# Side-chain replacements in a minibinder against a Bacillus PemK/MazF toxin

The site on this target, a Bacillus toxin of the PemK/MazF family from a type II toxin-antitoxin system, mixes several kinds of chemistry. It includes a helix rich in glutamate, strands bearing phenylalanines, and a loop where isoleucine sits beside lysine. A binder has to cover nonpolar surface without leaving nearby charges stripped of water and unpaired.

Target sequence: MKDEEINREIASEVRNADQGDFFFAKSRAHNGKISKRPVFIVGKNGYSNDADVIVCNCTSNTDRISSYDVPIEGMIKKTVVRTNKLHTISRNSLLFRIEVDLPTETLDQIFMLCMDAVSPK

Starting binder, 68 residues: MNEEDKELMRKLAEALEKIDDPNSKKLARKIRRLLVVVDDDEEISEEDFFSAAGASKGDVEYIKEKLQ

In silico complex, binder last:
């Protein structure tokens, strides 16, 4: 009973996923193994329910920090958004929306660094 | 997660749902959402589990306190 409600909620979240959302998502690691991790949706949909989304990876691996890494607060682990690790994934790789409450300043920084990362030198 | 660990987390969510407190019910919802997407053969640490569910440090402390 509750699993059916949860599945409907998740399906709706995936259908409505848009720029500014954090999602738990499937991605393929370079060793070929599927892993699940938070992503930030940075790209706009080209049309309603676009089959692909443009995302940045989030990681708790802070051994190496770059000028493109934006720390986010409130998570159990220290987490950064890697704004220069942009890629496209299938909407079907999205698992569920993560409620992340960021200050406007932090969101602005994420978008500014994403733009900088793809700007000509 | 193996089935034994999944059942433990289901019981945790059920217990949290019975507490007359909105934070407990919200946390139970986060746990149930993660259980829907976690594969049987997937190993996941407690920290990664709660992080993936969108739980905060405060949420984890709350769970541990309520389970004593």
């Amino acid at each position: 009973m509750k699993d059916e409600e949860i599945n409907r909620e998740i399906a709706s979240e995936v259908r409505n996923a848009d720029q500014g959302d954090f999602f738990f998502a499937k991605s393929r690691a370079h060793n070929g193994k599927i892993s699940k991790r938070p992503v930030f949706i940075v790209g706009k949909n080209g049309y309603s329910n676009d089959a692909d989304v443009i995302v940045c990876n989030c990681t708790s691996n802070t051994d190496r920090i770059s000028s493109y890494d934006v720390p986010i607060e409130g998570m159990i682990k220290k987490t950064v958004v890697r704004t220069n690790k942009l890629h496209t994934i299938s909407r079907n790789s999205l698992l569920f929306r993560i409620e992340v409450d960021l200050p406007t300043e932090t969101l602005d920084q994420i978008f500014m660094l994403c733009m900088d990362a793809v700007s000509p030198k | 997660m193996n089935e034994e660990d999944k059942e433990l987390m289901r019981k945790l969510a059920e217990a949290l749902e019975k507490i007359d407190d909105p934070n407990s019910k919200k946390l139970a919802r986060k746990i149930r959402r993660l259980l829907v997407v976690v594969d049987d053969d997937e190993e996941i640490s407690e920290e990664d589990f709660f992080s993936a569910a969108g739980a905060s440090k405060g949420d984890v402390e709350y769970i541990k306190e309520k389970l004593q």

All structures and outcomes here come from computed predictions, and none from measurement. Each round is compared with the baseline, the best design up to that point.

## Round 1: Arg33Val

Binder Arg33, in helix 2, becomes a short, branched valine. The starting design has no reliably modelled position on the target, so the arginine's partners are uncertain.

In terms of predicted binding, Arg33Val makes the binder inferior to the baseline, and it is dropped. The variant cannot be placed reliably either. Loss of charge or valine's low helix propensity may be responsible.

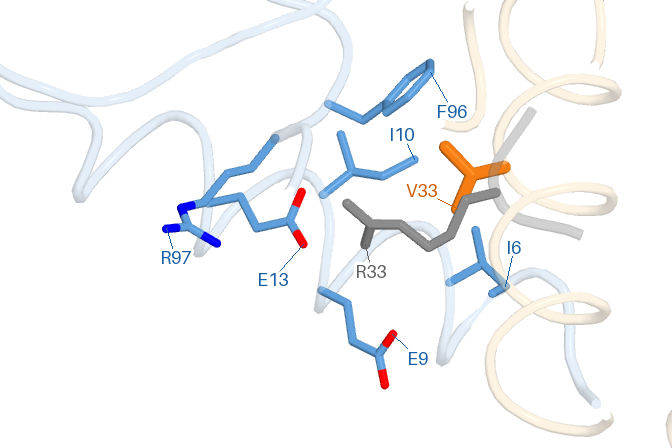
Arg33Val, with the old side chain gray, the new one orange, and target residues including Glu9, Glu13 and Phe96 blue. The close-ups each come from a single predicted structure, whose polar contacts are dashed; the text goes by what most predictions agree on, which may be fewer bonds.

## Round 2: Val38Gln

Binder Val38, a loop residue with no assignable contacts, becomes a longer, polar glutamine.

Where Val38Gln is made, predicted affinity slips, so valine stays. The position may prefer a nonpolar side chain, but the docking remains too uncertain to show why.

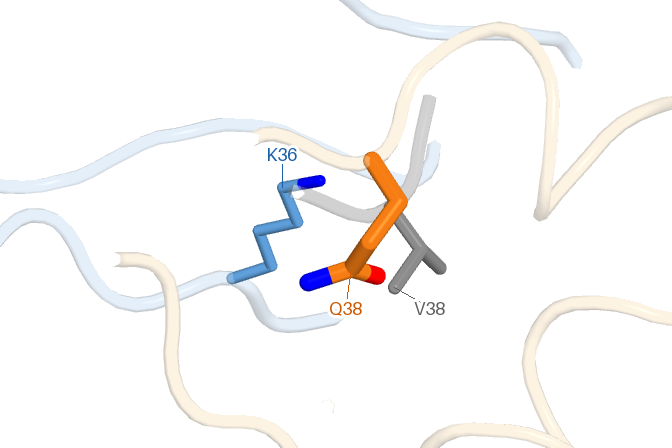
Val38Gln with target Lys36.

## Round 3: Phe50Leu

In binder helix 3, Phe50 trades its aromatic ring for a smaller aliphatic group. What the ring touches is unresolved.

When you put Phe50Leu into the binder, computed affinity holds, and the baseline is unchanged. No clear binding mode emerges, though leucine plausibly preserves the hydrophobic character of the position.

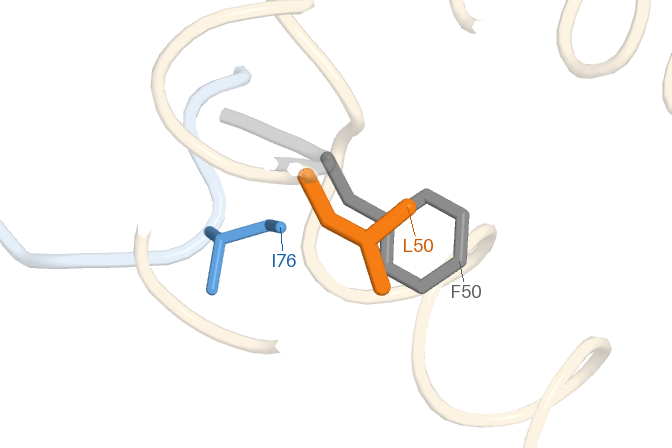
Phe50Leu with target Ile76.

## Round 4: Arg33Thr

Binder Arg33, still without defined partners, becomes a small, polar threonine.

Arg33Thr is predicted to leave the binder inferior to the baseline and is discarded. There are no dependable contacts to interpret. Threonine, like valine, is short, uncharged and beta-branched, and any of these traits could account for both results.

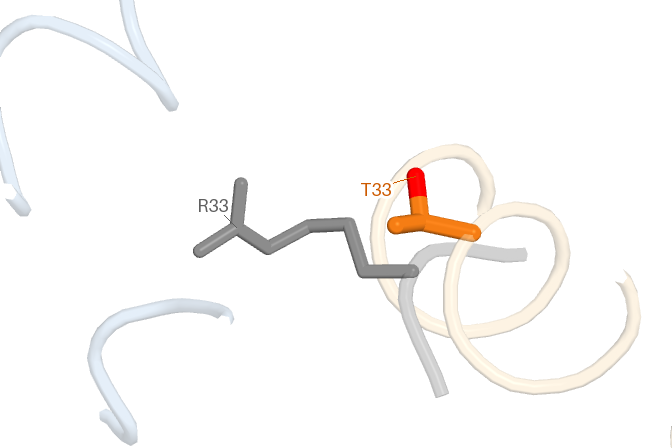
Arg33Thr, with the old binder laid onto the new pose and no target residue near enough to draw.

## Round 5: Ala52Gly

Binder Ala52, in helix 3, loses its methyl group, whose neighbors on the target are uncertain.

With Ala52Gly, modelled affinity is preserved, and the baseline keeps alanine. Glycine usually loosens a helix, but no cost shows in a design that still lacks a settled position.

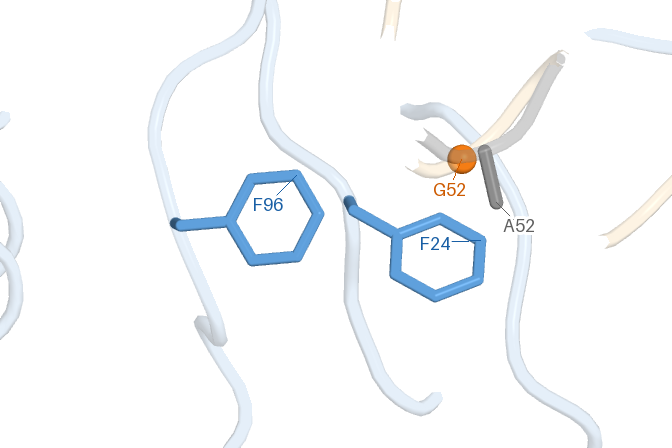
Ala52Gly with target Phe24 and Phe96.

## Round 6: Ser56Thr

Binder Ser56, in the loop after helix 3, has no established contacts. Threonine keeps its hydroxyl and adds a methyl group.

When you put Ser56Thr into the binder, predicted affinity rises, and this becomes the baseline. The binder now docks with confidence, with its Thr56 resting against target Gly74. The branch may stiffen the loop or fill space beside the glycine, although so small a contact may not explain the whole change.

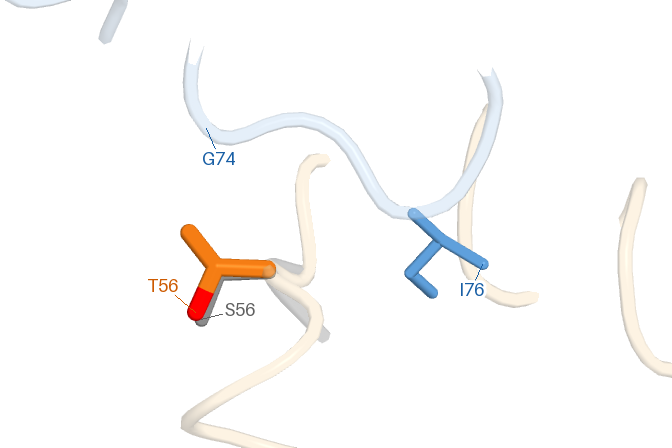
Ser56Thr with target Gly74 and Ile76.

## Round 7: Asp39Asn/Ala52Gly

Binder Asp39, in the loop after helix 2, forms a salt bridge with target Lys36, while binder Ala52 lies against target Phe24. The replacements remove the charge and the methyl group.

For binding the target, Asp39Asn/Ala52Gly is expected to be inferior to the baseline, and neither replacement is kept. The binder's placement becomes uncertain again. Either lost contact, or a more flexible helix 3, could contribute, and this round cannot separate them.

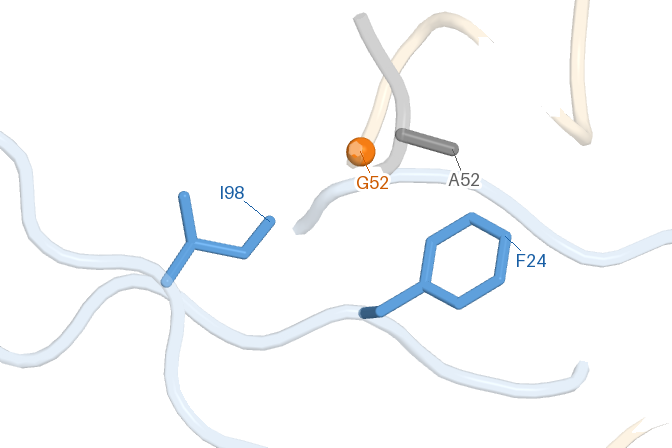
Ala52Gly with target Phe24 and Ile98.

## Round 8: Arg33Lys

Binder Arg33 now forms salt bridges with target Glu9 and Glu13, leans on target Phe96 and hydrogen-bonds to the backbone of target Arg97. Lysine puts an amine in place of its guanidinium.

Where Arg33Lys is made, computed affinity is preserved, and the baseline stands. Lys33 keeps the salt bridges and packs against target Glu9, Ile10 and Phe96, but lacks the backbone hydrogen bond. Binder Arg29 gains a salt bridge to target Glu5 and contact with target Ile6 and Glu9. Together with the valine and threonine results, this suggests that a long, positive side chain is what matters.

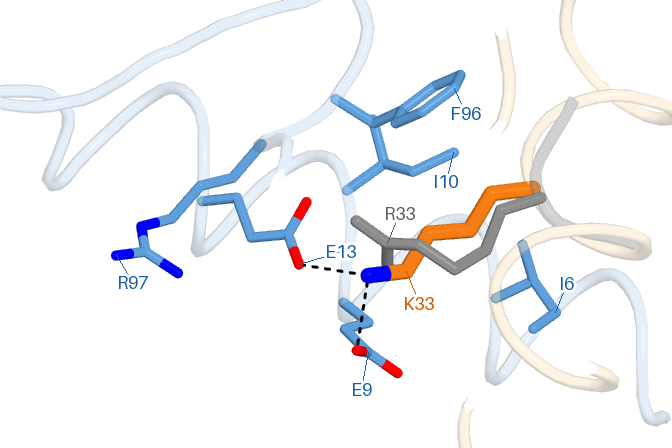
Arg33Lys with target Ile6, Glu9, Ile10, Glu13, Phe96 and Arg97.

## Round 9: Leu34Met/Glu42Asp

Binder Leu34, in helix 2, sits on target Phe24 and Phe96. Binder Glu42, in the following loop, lies against target Lys36 and pairs with its charge.

With Leu34Met/Glu42Asp in the binder, predicted affinity rises, and both are carried forward. Met34 and Asp42 keep the same partners, so the contacts alone do not explain the gain. Flexible methionine may fit the aromatic rings better, or the shorter aspartate may give up less freedom in forming its salt bridge.

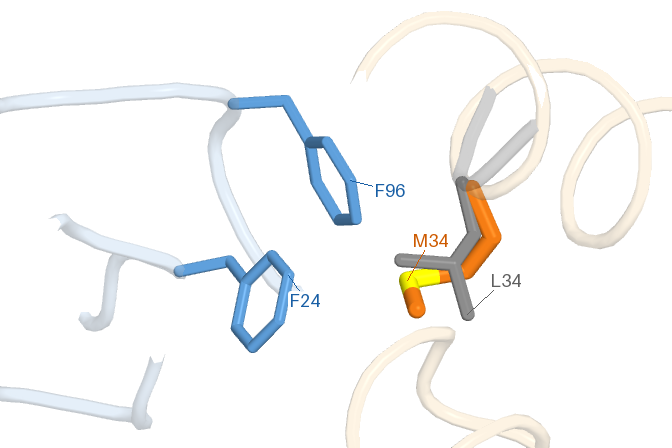
Leu34Met with target Phe24 and Phe96.

## Round 10: Glu47Asp/Asp48Gly/Ala52Val/Ala53Arg

These replacements all lie in binder helix 3. Glu47 packs against target Ile76 and Lys77, and Asp48 forms a salt bridge with that lysine. Ala52 meets target Phe24, and Ala53 grazes target Phe96.

In terms of modelled binding, the set makes the binder far inferior to the baseline, and it is rejected. The complex is no longer predicted with confidence. Plausible causes include the lost charge pair, a helix weakened by glycine and valine, and crowding where the alanines sat. No single replacement can be blamed.

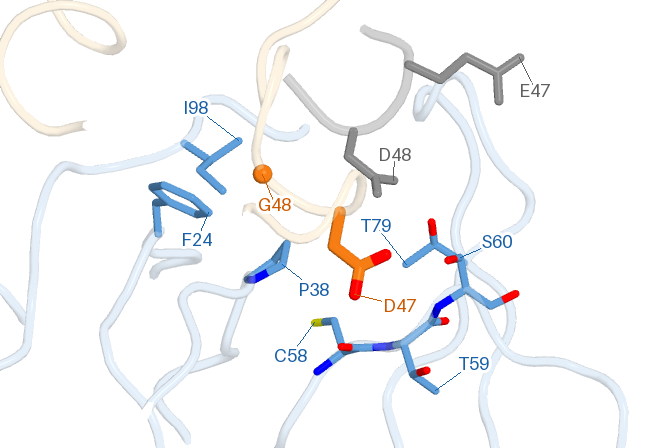
Glu47Asp/Asp48Gly, with the variant laid onto the earlier design's pose and target residues including Phe24, Ser60 and Thr79.

## Round 11: Ser51Asn

Binder Ser51, in helix 3, only brushes target Met75, Ile76 and Lys77. Asparagine replaces its hydroxyl with an amide.

Where Ser51Asn is made, predicted affinity climbs, giving a new baseline. Asn51 packs against target Met75 and Lys77, and hydrogen-bonds to target Thr79 and the backbone of target Ile76 and Lys77. The amide, both a donor and an acceptor, probably reaches polar groups in this loop that serine is too short to engage.

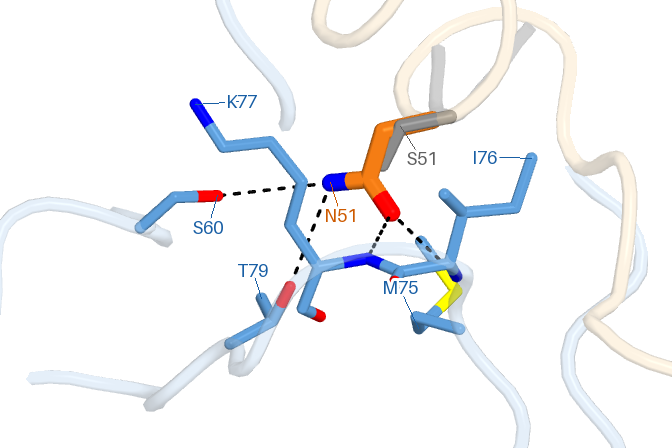
Ser51Asn with target Ser60, Met75, Ile76, Lys77 and Thr79.

## Round 12: Ala55Ile

Binder Ala55, in the loop after helix 3, makes glancing contact with target Gly74, Met75 and Ile76. Isoleucine adds nonpolar bulk.

When you put Ala55Ile into the binder, computed affinity rises, and the replacement is kept. Ile55 merely skims target Ile76, so direct contact does not account for the result. The branched side chain might instead restrain the binder's own loop.

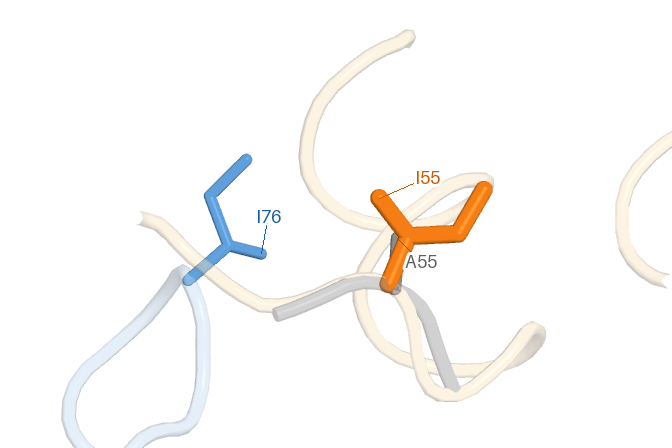
Ala55Ile with target Ile76.

## Round 13: Asp39Thr

Binder Asp39, salt-bridged to target Lys36, becomes a neutral threonine.

Asp39Thr is predicted to put the binder on par with the baseline, which retains aspartate. Thr39 has only faint contact with target Lys36. The salt bridge appears dispensable, perhaps because binder Asp42 can pair with the same lysine. Charge loss alone therefore seems a weak explanation for round 7, although the surrounding sequence differs.

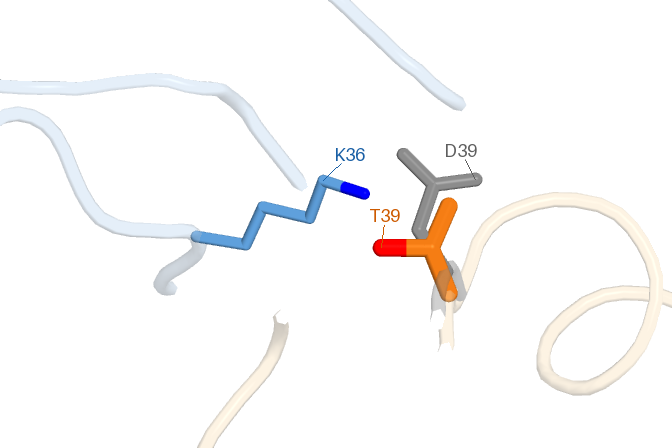
Asp39Thr with target Lys36.

## Round 14: Arg33Lys/Val38Ile/Asp40Glu/Ile44Met

Binder Arg33 engages target Glu9, Glu13, Phe96 and the Arg97 backbone. In the binder loop that follows, Val38 lightly touches target Lys36, Asp40 has no consistent partner, and Ile44 just reaches target Phe24.

Where these replacements are made, modelled affinity climbs, and all enter the baseline. Lys33 repeats its contacts from round 8, and Met44 packs against target Phe24. Ile38 grazes target Phe24 and Lys36, while Glu40 finds no steady partner. Elsewhere, binder Glu17 meets target Lys2, binder Arg29 pairs with target Glu5, and binder Arg32 rests on target Ile6. Binder Asn51 loses its packing against target Met75.

Better coverage of target Phe24 by methionine is a plausible reason. Arg33Lys alone makes little difference in round 8, but the other replacements are never tested singly.

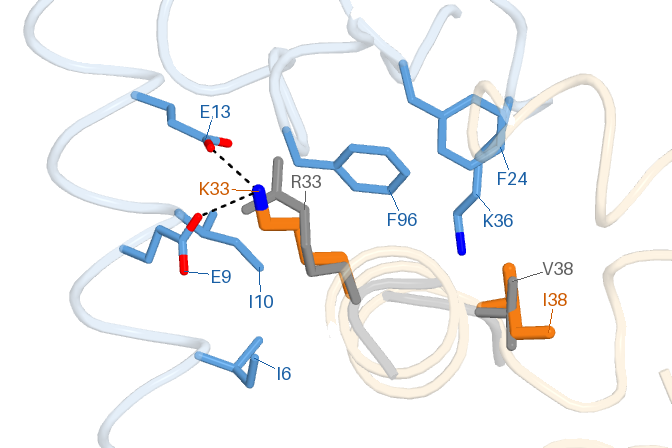
Arg33Lys/Val38Ile with target residues including Glu9, Glu13, Phe24, Lys36 and Phe96.

## Round 15: Ser45Asn

Binder Ser45, in the loop before helix 3, makes no lasting contact with the target. It becomes asparagine.

With Ser45Asn in the binder, expected affinity holds, and serine stays. Asn45 also has no regular partner, so exchanging these small polar residues probably leaves the interface undisturbed.

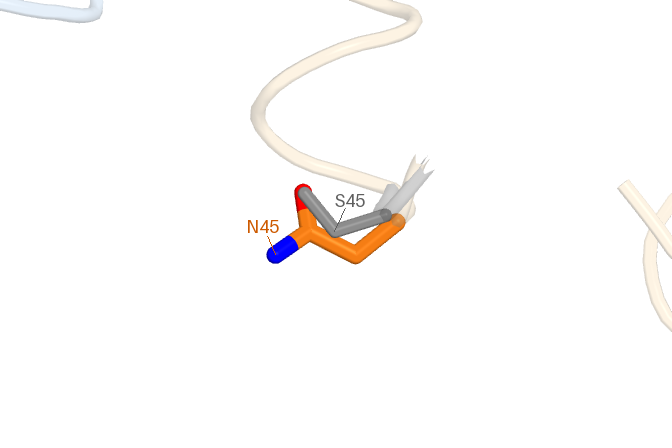
Ser45Asn, with no target residue close enough to show.

## Round 16: Phe50Gln/Ala52Ile

In binder helix 3, Phe50 covers target Ile76 and Ala52 sits against target Phe24. The first becomes polar and the second bulkier.

In terms of predicted binding, Phe50Gln/Ala52Ile makes the binder far inferior to the baseline, and it is dropped. Gln50 hardly reaches target Ile76. Ile52 packs against target Phe24 and Pro38, and binder Asn51 regains target Met75, so added contacts do not guarantee improvement. The cost may come from lost hydrophobic cover at binder position 50, strain at position 52, or both.

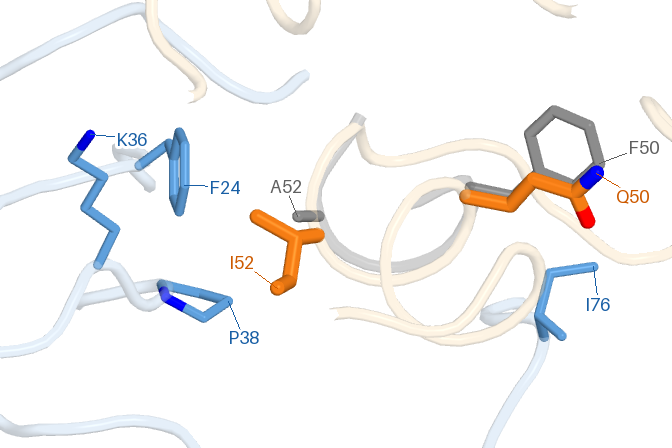
Phe50Gln/Ala52Ile with target Phe24, Lys36, Pro38 and Ile76.

## The resulting design

The best design is the baseline from round 14, which carries Arg33Lys/Leu34Met/Val38Ile/Asp40Glu/Glu42Asp/Ile44Met/Ser51Asn/Ala55Ile/Ser56Thr. It is predicted to bind far better than the start, with a confidently modelled interface.

Final sequence: MNEEDKELMRKLAEALEKIDDPNSKKLARKIRKMLVVIDEDDEMSEEDFFNAAGITKGDVEYIKEKLQ

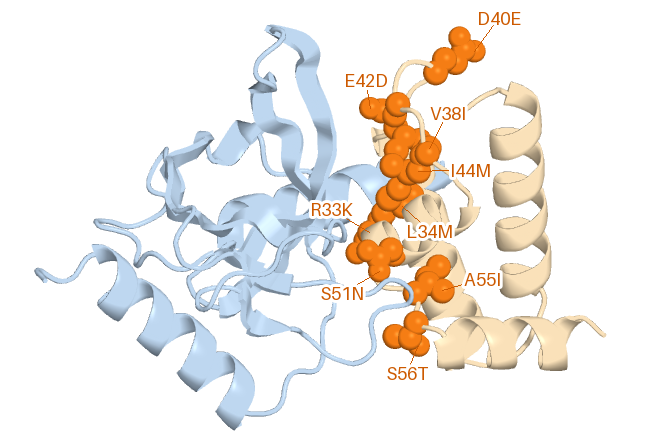
The whole final complex, with the target pale blue, the binder pale orange, and side chains that differ from the start as orange spheres.

## What this target wants from a binder

Along binder helix 2, the predictions favor long, positive side chains. Lysine or arginine at position 33 pairs with target Glu9 and Glu13 while lying on target Phe96. In the final model, binder Arg29 also pairs with target Glu5 and Glu9, and binder Lys26 and Lys30 with target Glu99, though these positions are never varied.

Over target Phe24 and Phe96, the favored design places nonpolar binder residues: Met34, Val37, Met44 and the small Ala52. Nearby, binder Asp42 pairs with target Lys36, while the charge at binder position 39 appears optional.

At the target loop from Gly74 to Thr79, the predictions favor asparagine at binder position 51 for hydrogen bonding, and the branched Ile55 and Thr56 just beyond it. Each is supported by a single replacement. A hydrophobic residue at binder position 50 seems to suit target Ile76, and an acid at position 48 complements target Lys77.

The predictions argue against short, neutral, branched residues at binder position 33. They also caution against bulk at position 52, a polar residue at 50 and broad changes to helix 3, although that evidence comes only from combined replacements.